# Side-chain swaps in a minibinder against a DUF4286 protein

The target was a DUF4286 domain-containing protein from Nocardiaceae.

Target sequence: MDGMSLYIVQTNAVEGRDDEFNEWYDSTHVPDVLSIDGFESAQRFKRSTALDQPDVPTPPYEYSVLYEVSGDPVAAIDRLRAAVVGGRIELTDAMVPGSGSLLLTSLGSKVLASNRGD

Starting binder: MSEERRKEVLKRLRGIKQFLTFNKDNPEALAKFKGEVYEVDFAGLKADVEFEVWKDEEGKLRYELELKLYDEDGELAVIFRYDSNGNEELEILR

Co-folded model of the target and the binder:
Amino acid sequence: MDGMSLYIVQTNAVEGRDDEFNEWYDSTHVPDVLSIDGFESAQRFKRSTALDQPDVPTPPYEYSVLYEVSGDPVAAIDRLRAAVVGGRIELTDAMVPGSGSLLLTSLGSKVLASNRGD
Amino acid sequence: MSEERRKEVLKRLRGIKQFLTFNKDNPEALAKFKGEVYEVDFAGLKADVEFEVWKDEEGKLRYELELKLYDEDGELAVIFRYDSNGNEELEILR
């Protein structure tokens, strides 16, 4: 549990194709990635506009997925990349070219609220 | 080439395009691309990869790929070219 990495991938759906993009991501892509050794979990998120401010540029990506990765995260990411290059994992045309990513190292165990909702 | 080999080769070429497109702004991923392609099984064909990455005058990442696949007799069977502008050329010679 401690020592897991977090690999965050950020993408956009092609305008008007969000439903297709999300269906592919949920039904095909997440299972494909989780089949790669080292990828232990996935949680998808959509950017909320609730904190947007006038005159502040919005972030460039509307969708994020957070993967928990065990072991050597670079090796796991390399395996994922090899699968895409080799055509074993197919990507959707409903995704805008380009992506953002971030690899984070754990500083400790996940801490959960213990008293909320007594 | 056999229909089965052709089908596998085309699948691998699509994966290459998808990888380059997904990572077009990721210099670390692009730097690893050539090594990744040499690990791909192109249905037994031998790959010769020419791949260049640079920054243009606006600082945007650009790339050019030329992939040549040779059959068991050492004869050129496939030429595939792809670049960061989306230009694609495919020749199946045998």
């Amino acid at each position: 549990m401690d020592g897991m990495s977090l690999y965050i991938v950020q993408t956009n759906a092609v305008e008007g194709r969000d439903d297709e993009f999300n269906e592919w991501y949920d039904s095909t892509h997440v299972p494909d990635v989780l089949s790669i050794d080292g990828f232990e979990s996935a949680q998808r998120f959509k950017r909320s506009t609730a904190l947007d401010q006038p005159d502040v540029p919005t972030p460039p990506y509307e969708y994020s997925v957070l993967y928990e990765v065990s072991g050597d995260p670079v090796a796991a990411i390399d395996r994922l990349r090899a699968a895409v290059v080799g055509g074993r994992i197919e990507l959707t045309d409903a995704m805008v070219p380009g992506s953002g990513s971030l690899l984070l190292t754990s500083l400790g165990s996940k801490v959960l609220a213990s008293n909320r909702g007594d | 080439m056999s229909e089965e080999r052709r089908k596998e080769v085309l699948k691998r070429l699509r994966g290459i395009k998808q990888f380059l497109t997904f990572n077009k702004d990721n210099p670390e991923a692009l730097a690893k691309f050539k090594g990744e392609v040499y690990e791909v099984d192109f249905a037994g064909l031998k790959a010769d990869v020419e791949f260049e990455v640079w920054k243009d005058e606006e600082g945007k990442l650009r790339y050019e790929l030329e992939l040549k696949l040779y059959d068991e007799d050492g004869e050129l069977a496939v030429i595939f070219r792809y670049d960061s502008n989306g230009n694609e050329e495919l020749e199946i010679l045998r």

All structures and outcomes here were computed from predicted interfaces, and none was measured.

## Phenylalanine 22 to histidine

Seemingly, swapping the binder's phenylalanine 22 to histidine left its predicted affinity far below that of the parent sequence, the best design so far. Phe22, in helix 1, had rested against target Val9, Thr11, Leu91, Met95 and Ser99. Histidine kept Leu91 and Met95 and hydrogen-bonded to Ser99, but lost Val9 and Thr11, and nearby backbone hydrogen bonds rearranged. A bulky polar ring may have been costly to bury in this largely hydrophobic patch.

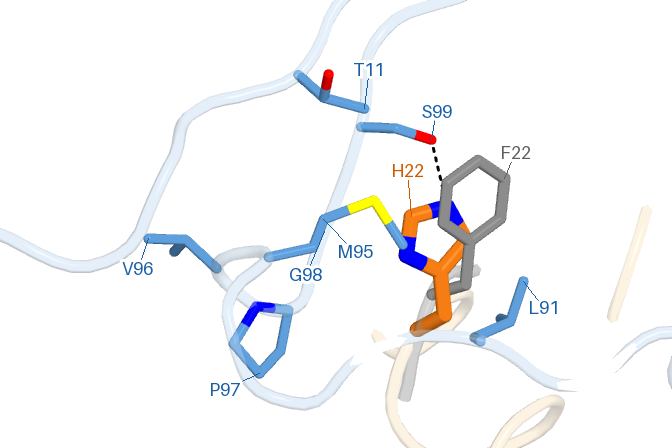
Phenylalanine 22 to histidine, with the old side chain gray, the new one orange and target residues, including Thr11, Leu91, Met95 and Ser99, blue. Dashes in these pictures mark polar contacts in a single prediction; the text goes by what most predictions agree on, which may be fewer bonds.

## Alanine 29 to isoleucine

Alanine 29 to isoleucine yielded a binder predicted to grip the target far less firmly than the parent sequence. Ala29, in helix 2, had only grazed target Arg81, and the mutant could not be docked with confidence. The larger, branched side chain may have lacked room, though no contacts could confirm this.

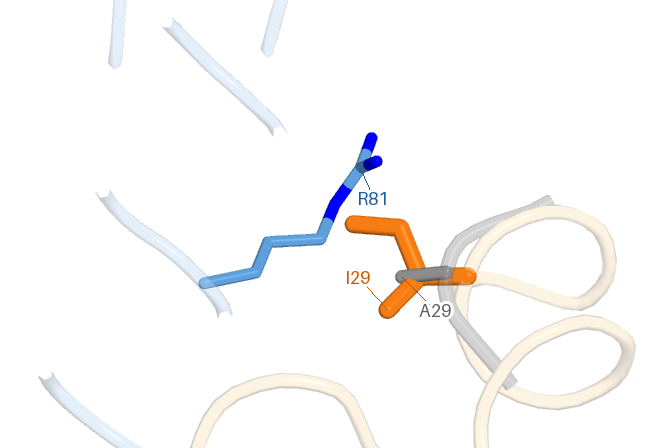
Alanine 29 to isoleucine, beside target Arg81.

## Glutamate 36 to arginine

With glutamate 36 swapped to arginine, the modelled binder held the target much less firmly. Glu36, in helix 2, had lain against target Ala82 and Val85, close to the like charge of Asp78. Reversing the charge could have relieved that repulsion, yet no reliable complex emerged. Perhaps the arginine was repelled in turn by target Arg81.

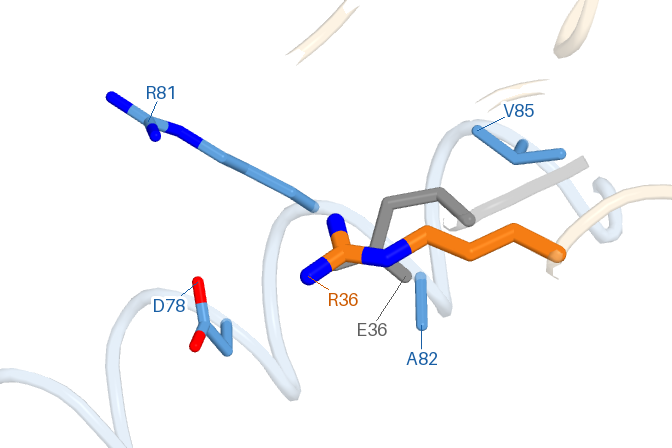
Glutamate 36 to arginine, with target Asp78, Arg81, Ala82 and Val85.

## Aspartate 25 to asparagine

On swapping aspartate 25 to asparagine, predicted engagement with the target intensified. In the loop after helix 1, Asp25 had brushed target Gly98. Asparagine also brushed Tyr61 and Ser99, while binder Phe22 lost touch with target Thr11. These small shifts did not explain the gain, although a neutral amide is generally easier to shield from water than a carboxylate. This mutant became the parent sequence.

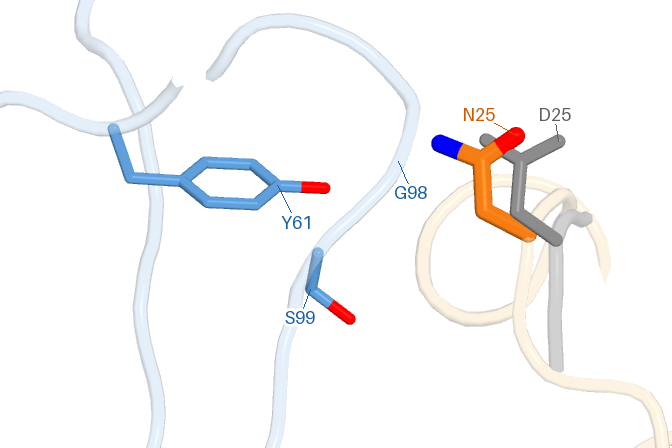
Aspartate 25 to asparagine, with target Tyr61, Gly98 and Ser99.

## Phenylalanine 22 to histidine, alongside Asn25

My guess from the prediction was that phenylalanine 22 to histidine greatly weakened binding in this parent sequence too. Histidine lost target Val9 but kept Leu91, Met95 and the backbone bonds to Ser99, and added a side-chain hydrogen bond to that serine. The new bond apparently could not pay for burying a polar ring.

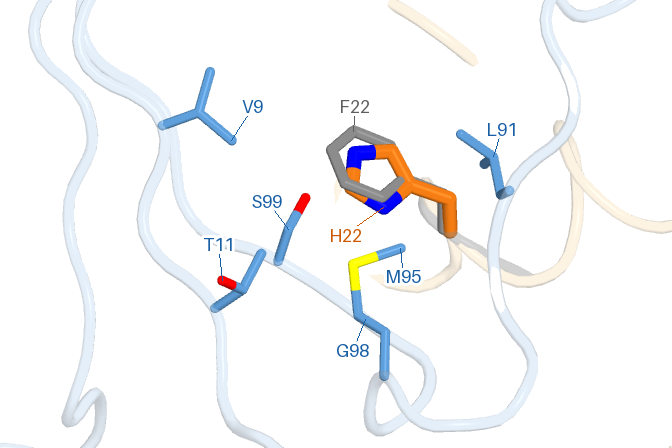
Phenylalanine 22 to histidine, with target Val9, Leu91, Met95 and Ser99.

## Glutamine 18 to arginine

The glutamine 18 to arginine mutant was expected to bind far less avidly than the parent sequence. Gln18, in helix 1, had leaned on target Leu91 and hydrogen-bonded to its backbone. Arginine left the binder's placement uncertain, possibly because a long, charged side chain did not fit there.

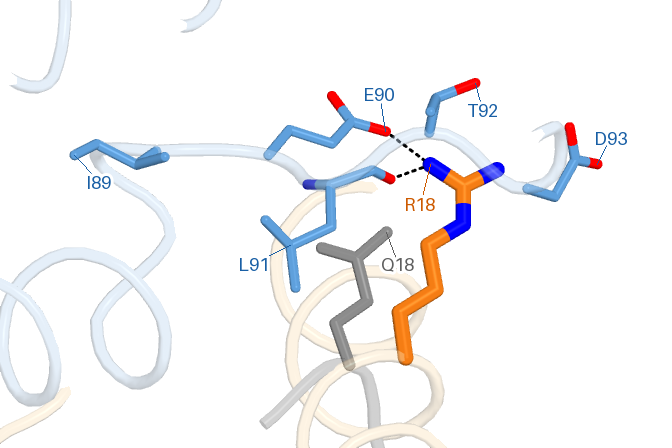
Glutamine 18 to arginine, with target Ile89, Glu90 and Leu91.

## Lysine 24 to phenylalanine

Swapping lysine 24 to phenylalanine seemingly lowered the computed affinity. Both side chains lay against target Pro97 and Gly98, so the ring found no new partner for this loop position. Elsewhere, binder Asn25 gained a hydrogen bond to the target's Ser99 backbone and binder Glu36 met target Arg81. However, binder Phe22 left target Val9, and binder Glu28 lost its salt bridge to Arg81. Those losses may have outweighed the gains.

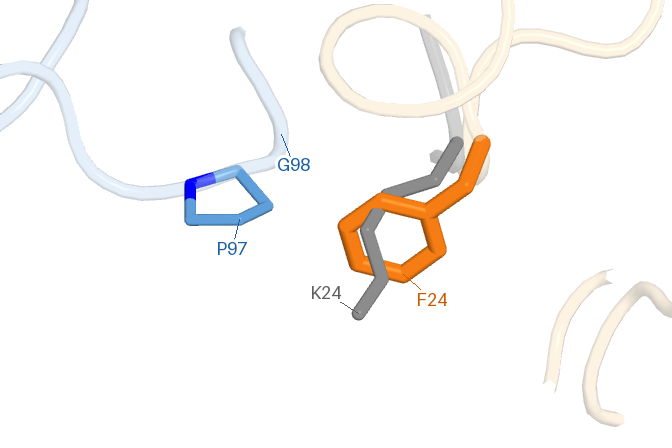
Lysine 24 to phenylalanine, with target Pro97 and Gly98.

## Phenylalanine 22 to arginine

Phenylalanine 22 to arginine yielded a far looser predicted grip than that of the parent sequence. No trustworthy arrangement of the chains was found. A large, charged group probably suited target Val9, Leu91 and Met95 poorly.

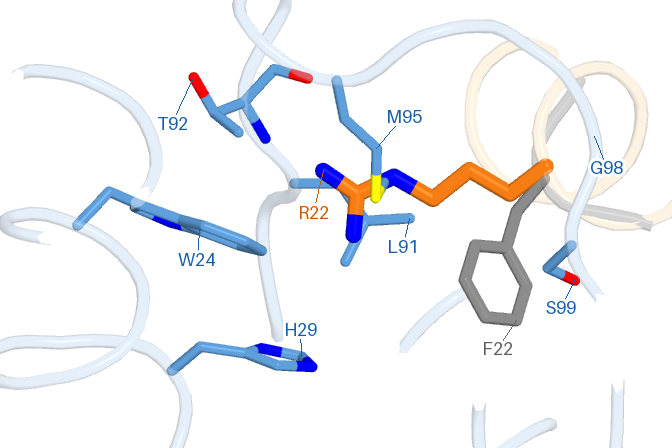
Phenylalanine 22 to arginine, overlaid on the parent sequence's pose, with target Trp24, His29, Leu91 and Met95.

## Lysine 11 to tyrosine

With lysine 11 swapped to tyrosine, the binder was predicted to hold the target much less firmly. Lys11, in helix 1, had touched only target Gly87, yet the mutant had no dependable binding position. That modest contact did not explain so large an effect.

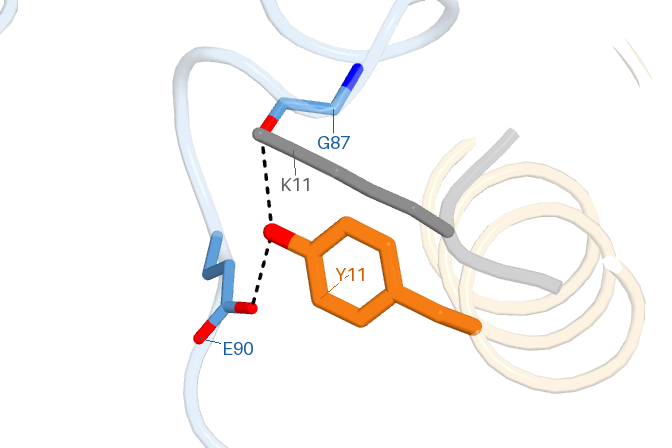
Lysine 11 to tyrosine, with target Gly87 and Glu90.

## Glutamate 36 to tyrosine

With glutamate 36 swapped to tyrosine, modelled engagement likely intensified. The negative charge beside target Asp78 was gone. Tyrosine kept the contacts with Ala82 and Val85, and it both packed against and hydrogen-bonded to Asp78 and Arg81. Binder Ile16 also gained a backbone hydrogen bond with target Val85, and binder Val40 settled against target Val85 and Gly86.

Tyrosine plausibly suited this mixed helical surface because its ring can cover nonpolar atoms while its neutral hydroxyl can donate and accept hydrogen bonds. This mutant, carrying Asn25 and Tyr36, became the parent sequence.

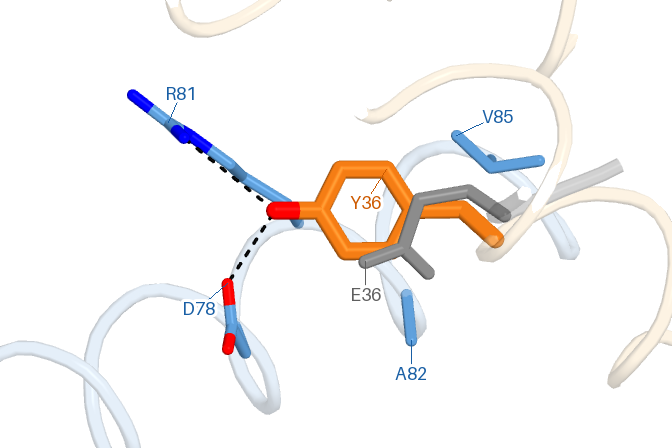
Glutamate 36 to tyrosine, with target Asp78, Arg81, Ala82 and Val85.

## Lysine 24 to arginine

My reading of the prediction was that lysine 24 to arginine left binding about unchanged. Arginine lay against target Pro97 and Gly98 as lysine had, suggesting that either flexible, positive side chain served. Lys24 was retained.

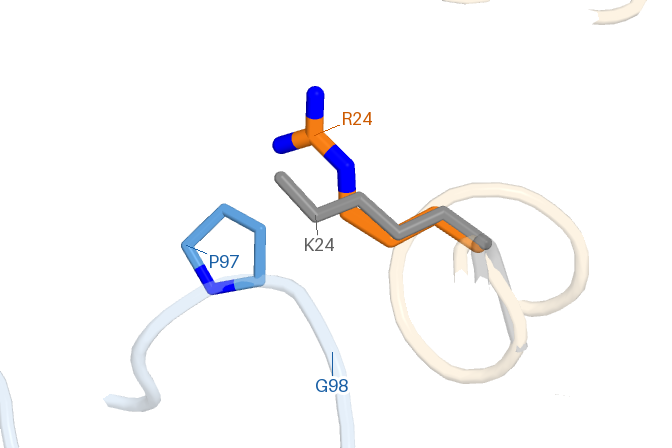
Lysine 24 to arginine, with target Pro97 and Gly98.

## Lysine 32 to histidine

The lysine 32 to histidine mutant was expected to bind about as avidly as the parent sequence. Lys32, in helix 2, had formed a salt bridge with target Asp78 while sitting near the like-charged Arg81. Histidine made no lasting target contact, and binder Tyr36 slipped off target Ala82. Losing an attraction and a repulsion together may have balanced out. The swap was not kept.

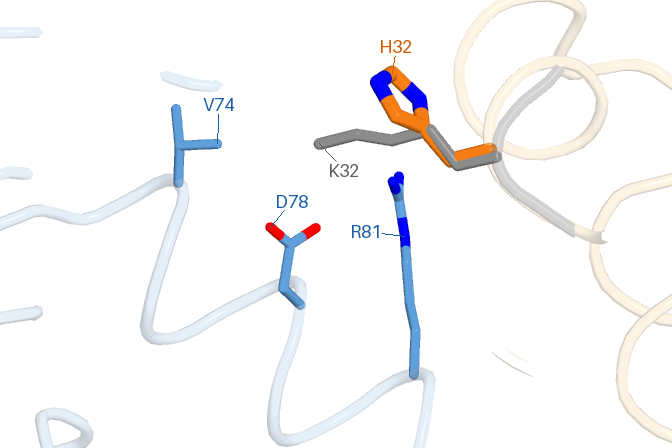
Lysine 32 to histidine, with target Val74, Asp78 and Arg81.

## Phenylalanine 19 to aspartate

Seemingly, phenylalanine 19 to aspartate cut the predicted affinity sharply. Phe19, in helix 1, had packed against target Arg81 and Val85. Aspartate still touched Val85 and formed a salt bridge with Arg81, but binder Glu28 lost its own bridge to that arginine and binder Tyr36 lost its hydrogen bond to it. The new ion pair apparently displaced existing interactions while giving up the ring's broad nonpolar surface.

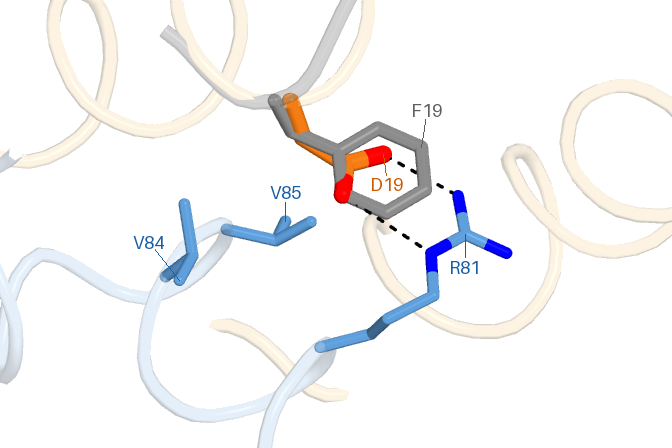
Phenylalanine 19 to aspartate, with target Arg81, Val84 and Val85.

## Phenylalanine 22 to serine

Phenylalanine 22 to serine yielded a binder predicted to grip about as firmly as the parent sequence. Serine gave up all the ring's packing, including that on target Val9, Thr11, Leu91 and Met95, but preserved the backbone hydrogen bonds to Ser99. Histidine and arginine may therefore have suffered more from their polar bulk than from the missing phenyl ring, although they were tested before Tyr36 was present. Phe22 stayed.

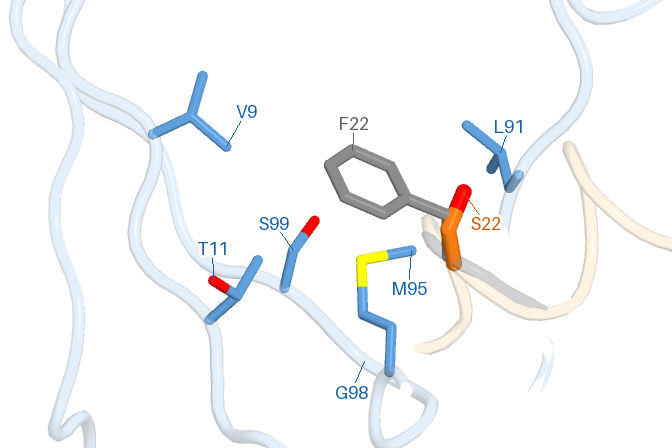
Phenylalanine 22 to serine, with target Val9, Thr11, Leu91, Met95 and Ser99.

## Tyrosine 36 to alanine

With tyrosine 36 swapped to alanine, the modelled binder held the target less firmly. Alanine only skimmed target Val85, losing the hydrogen bonds to Asp78 and Arg81 and the packing along that helix. This suggested that tyrosine contributed through its own contacts, beyond removing glutamate's charge.

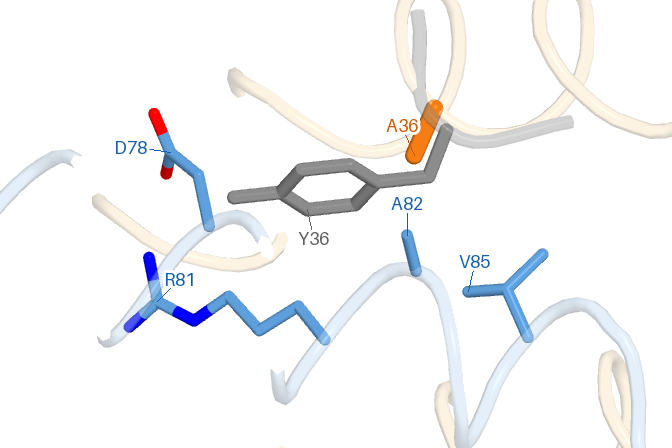
Tyrosine 36 to alanine, with target Asp78, Arg81, Ala82 and Val85.

## Lysine 32 to glutamine

After swapping lysine 32 to glutamine, predicted engagement remained roughly steady. Glutamine lost the bridge to target Asp78 and only lightly met Arg81, while binder Tyr36 again left target Ala82. As with histidine, the bridge seemed dispensable once the nearby repulsion also went. The parent sequence stood.

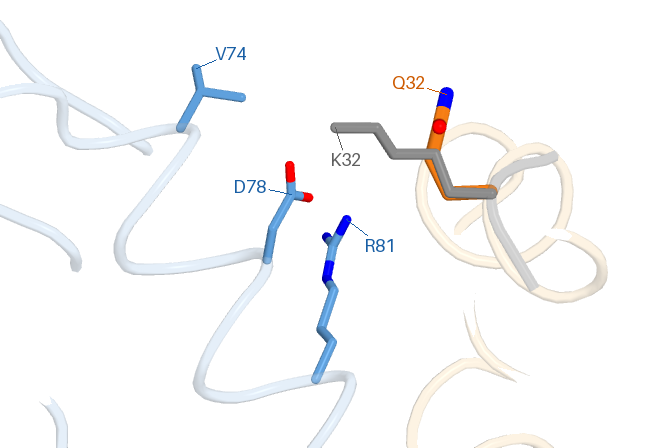
Lysine 32 to glutamine, with target Val74, Asp78 and Arg81.

## Valine 40 to serine

My guess from the model was that valine 40 to serine left binding essentially unchanged. Val40, in a loop, had rested on target Val85 and Gly86, whereas serine merely brushed these and Ala82. The hydrogen bonds from binder Arg12 and Ile16 to the target's Gly86 and Val85 backbone also disappeared. The contacts did not explain why this cost so little. Val40 was kept.

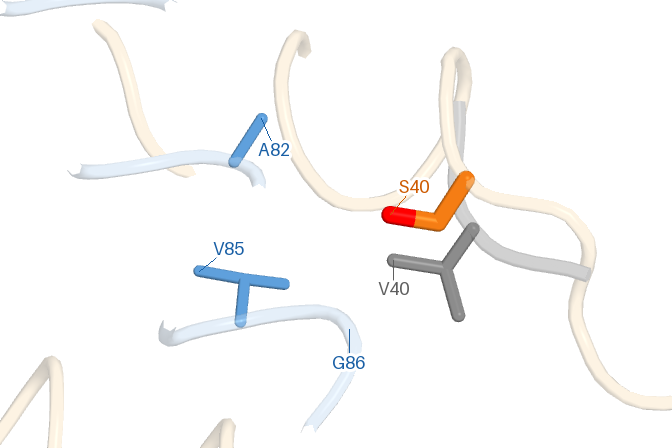
Valine 40 to serine, with target Ala82, Val85 and Gly86.

## Glutamine 18 to asparagine

The glutamine 18 to asparagine mutant was expected to bind much as the parent sequence did. The shorter amide still packed against target Leu91 but lost the hydrogen bond to its backbone. Taken with the arginine result, this suggested that modest size or neutrality mattered more than that bond. Gln18 remained.

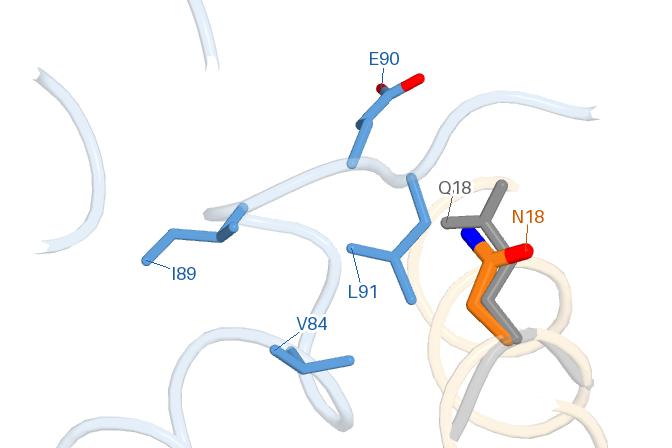
Glutamine 18 to asparagine, with target Val84, Ile89, Glu90 and Leu91.

## Lysine 32 to arginine

Seemingly, lysine 32 to arginine left the computed affinity about level with that of the parent sequence. Arginine reproduced both the salt bridge to target Asp78 and the like-charge approach to Arg81, presumably preserving the same trade-off. It was not carried forward.

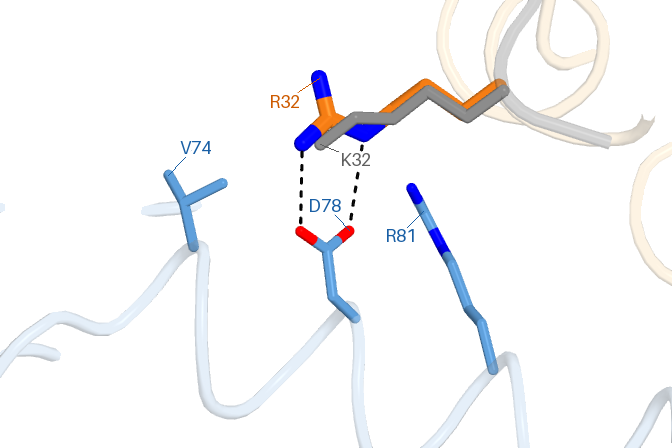
Lysine 32 to arginine, with target Val74, Asp78 and Arg81.

## The final sequence

The best design carried aspartate 25 to asparagine and glutamate 36 to tyrosine. It had a confidently modelled interface and was predicted to bind far better than the starting binder.

Final binder: MSEERRKEVLKRLRGIKQFLTFNKNNPEALAKFKGYVYEVDFAGLKADVEFEVWKDEEGKLRYELELKLYDEDGELAVIFRYDSNGNEELEILR

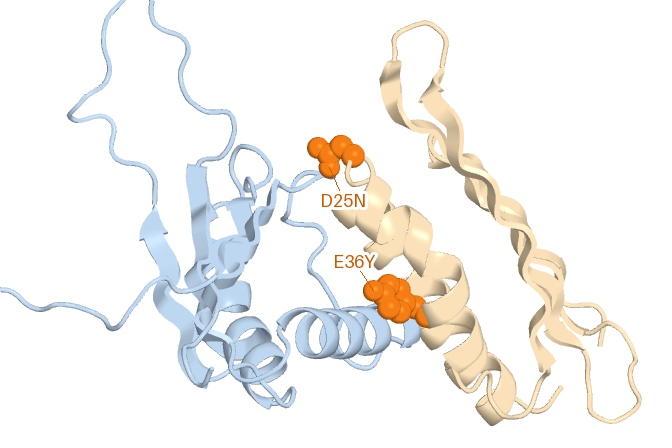
The whole final complex, with the target pale blue, the binder pale orange and the side chains that differ from the start as orange spheres.

## What the predictions favored

Along the target helix bearing Asp78, Arg81, Ala82 and Val85, the predictions favored aromatic side chains. Binder position 36 did best with tyrosine, which combined packing with hydrogen bonds, and position 19 preferred phenylalanine to aspartate. Both worsened mutants that broke the bridge from binder Glu28 to target Arg81 hinted that it was worth preserving. Position 29 preferred alanine to isoleucine, while position 32 accepted lysine, arginine, histidine or glutamine.

Around target Leu91 to Ser99, the predictions favored a neutral amide at binder position 18, lysine or arginine at 24, and asparagine over aspartate at 25. Position 22 accepted phenylalanine or serine, both with backbone bonds to target Ser99. Near target Gly86 and Gly87, binder position 40 tolerated serine, and position 11 preferred lysine to tyrosine.

The swaps to avoid, by these predictions, were histidine or arginine at binder position 22, arginine at 18 or 36, aspartate at 19, isoleucine at 29 and tyrosine at 11, with smaller penalties for phenylalanine at 24 and alanine at 36.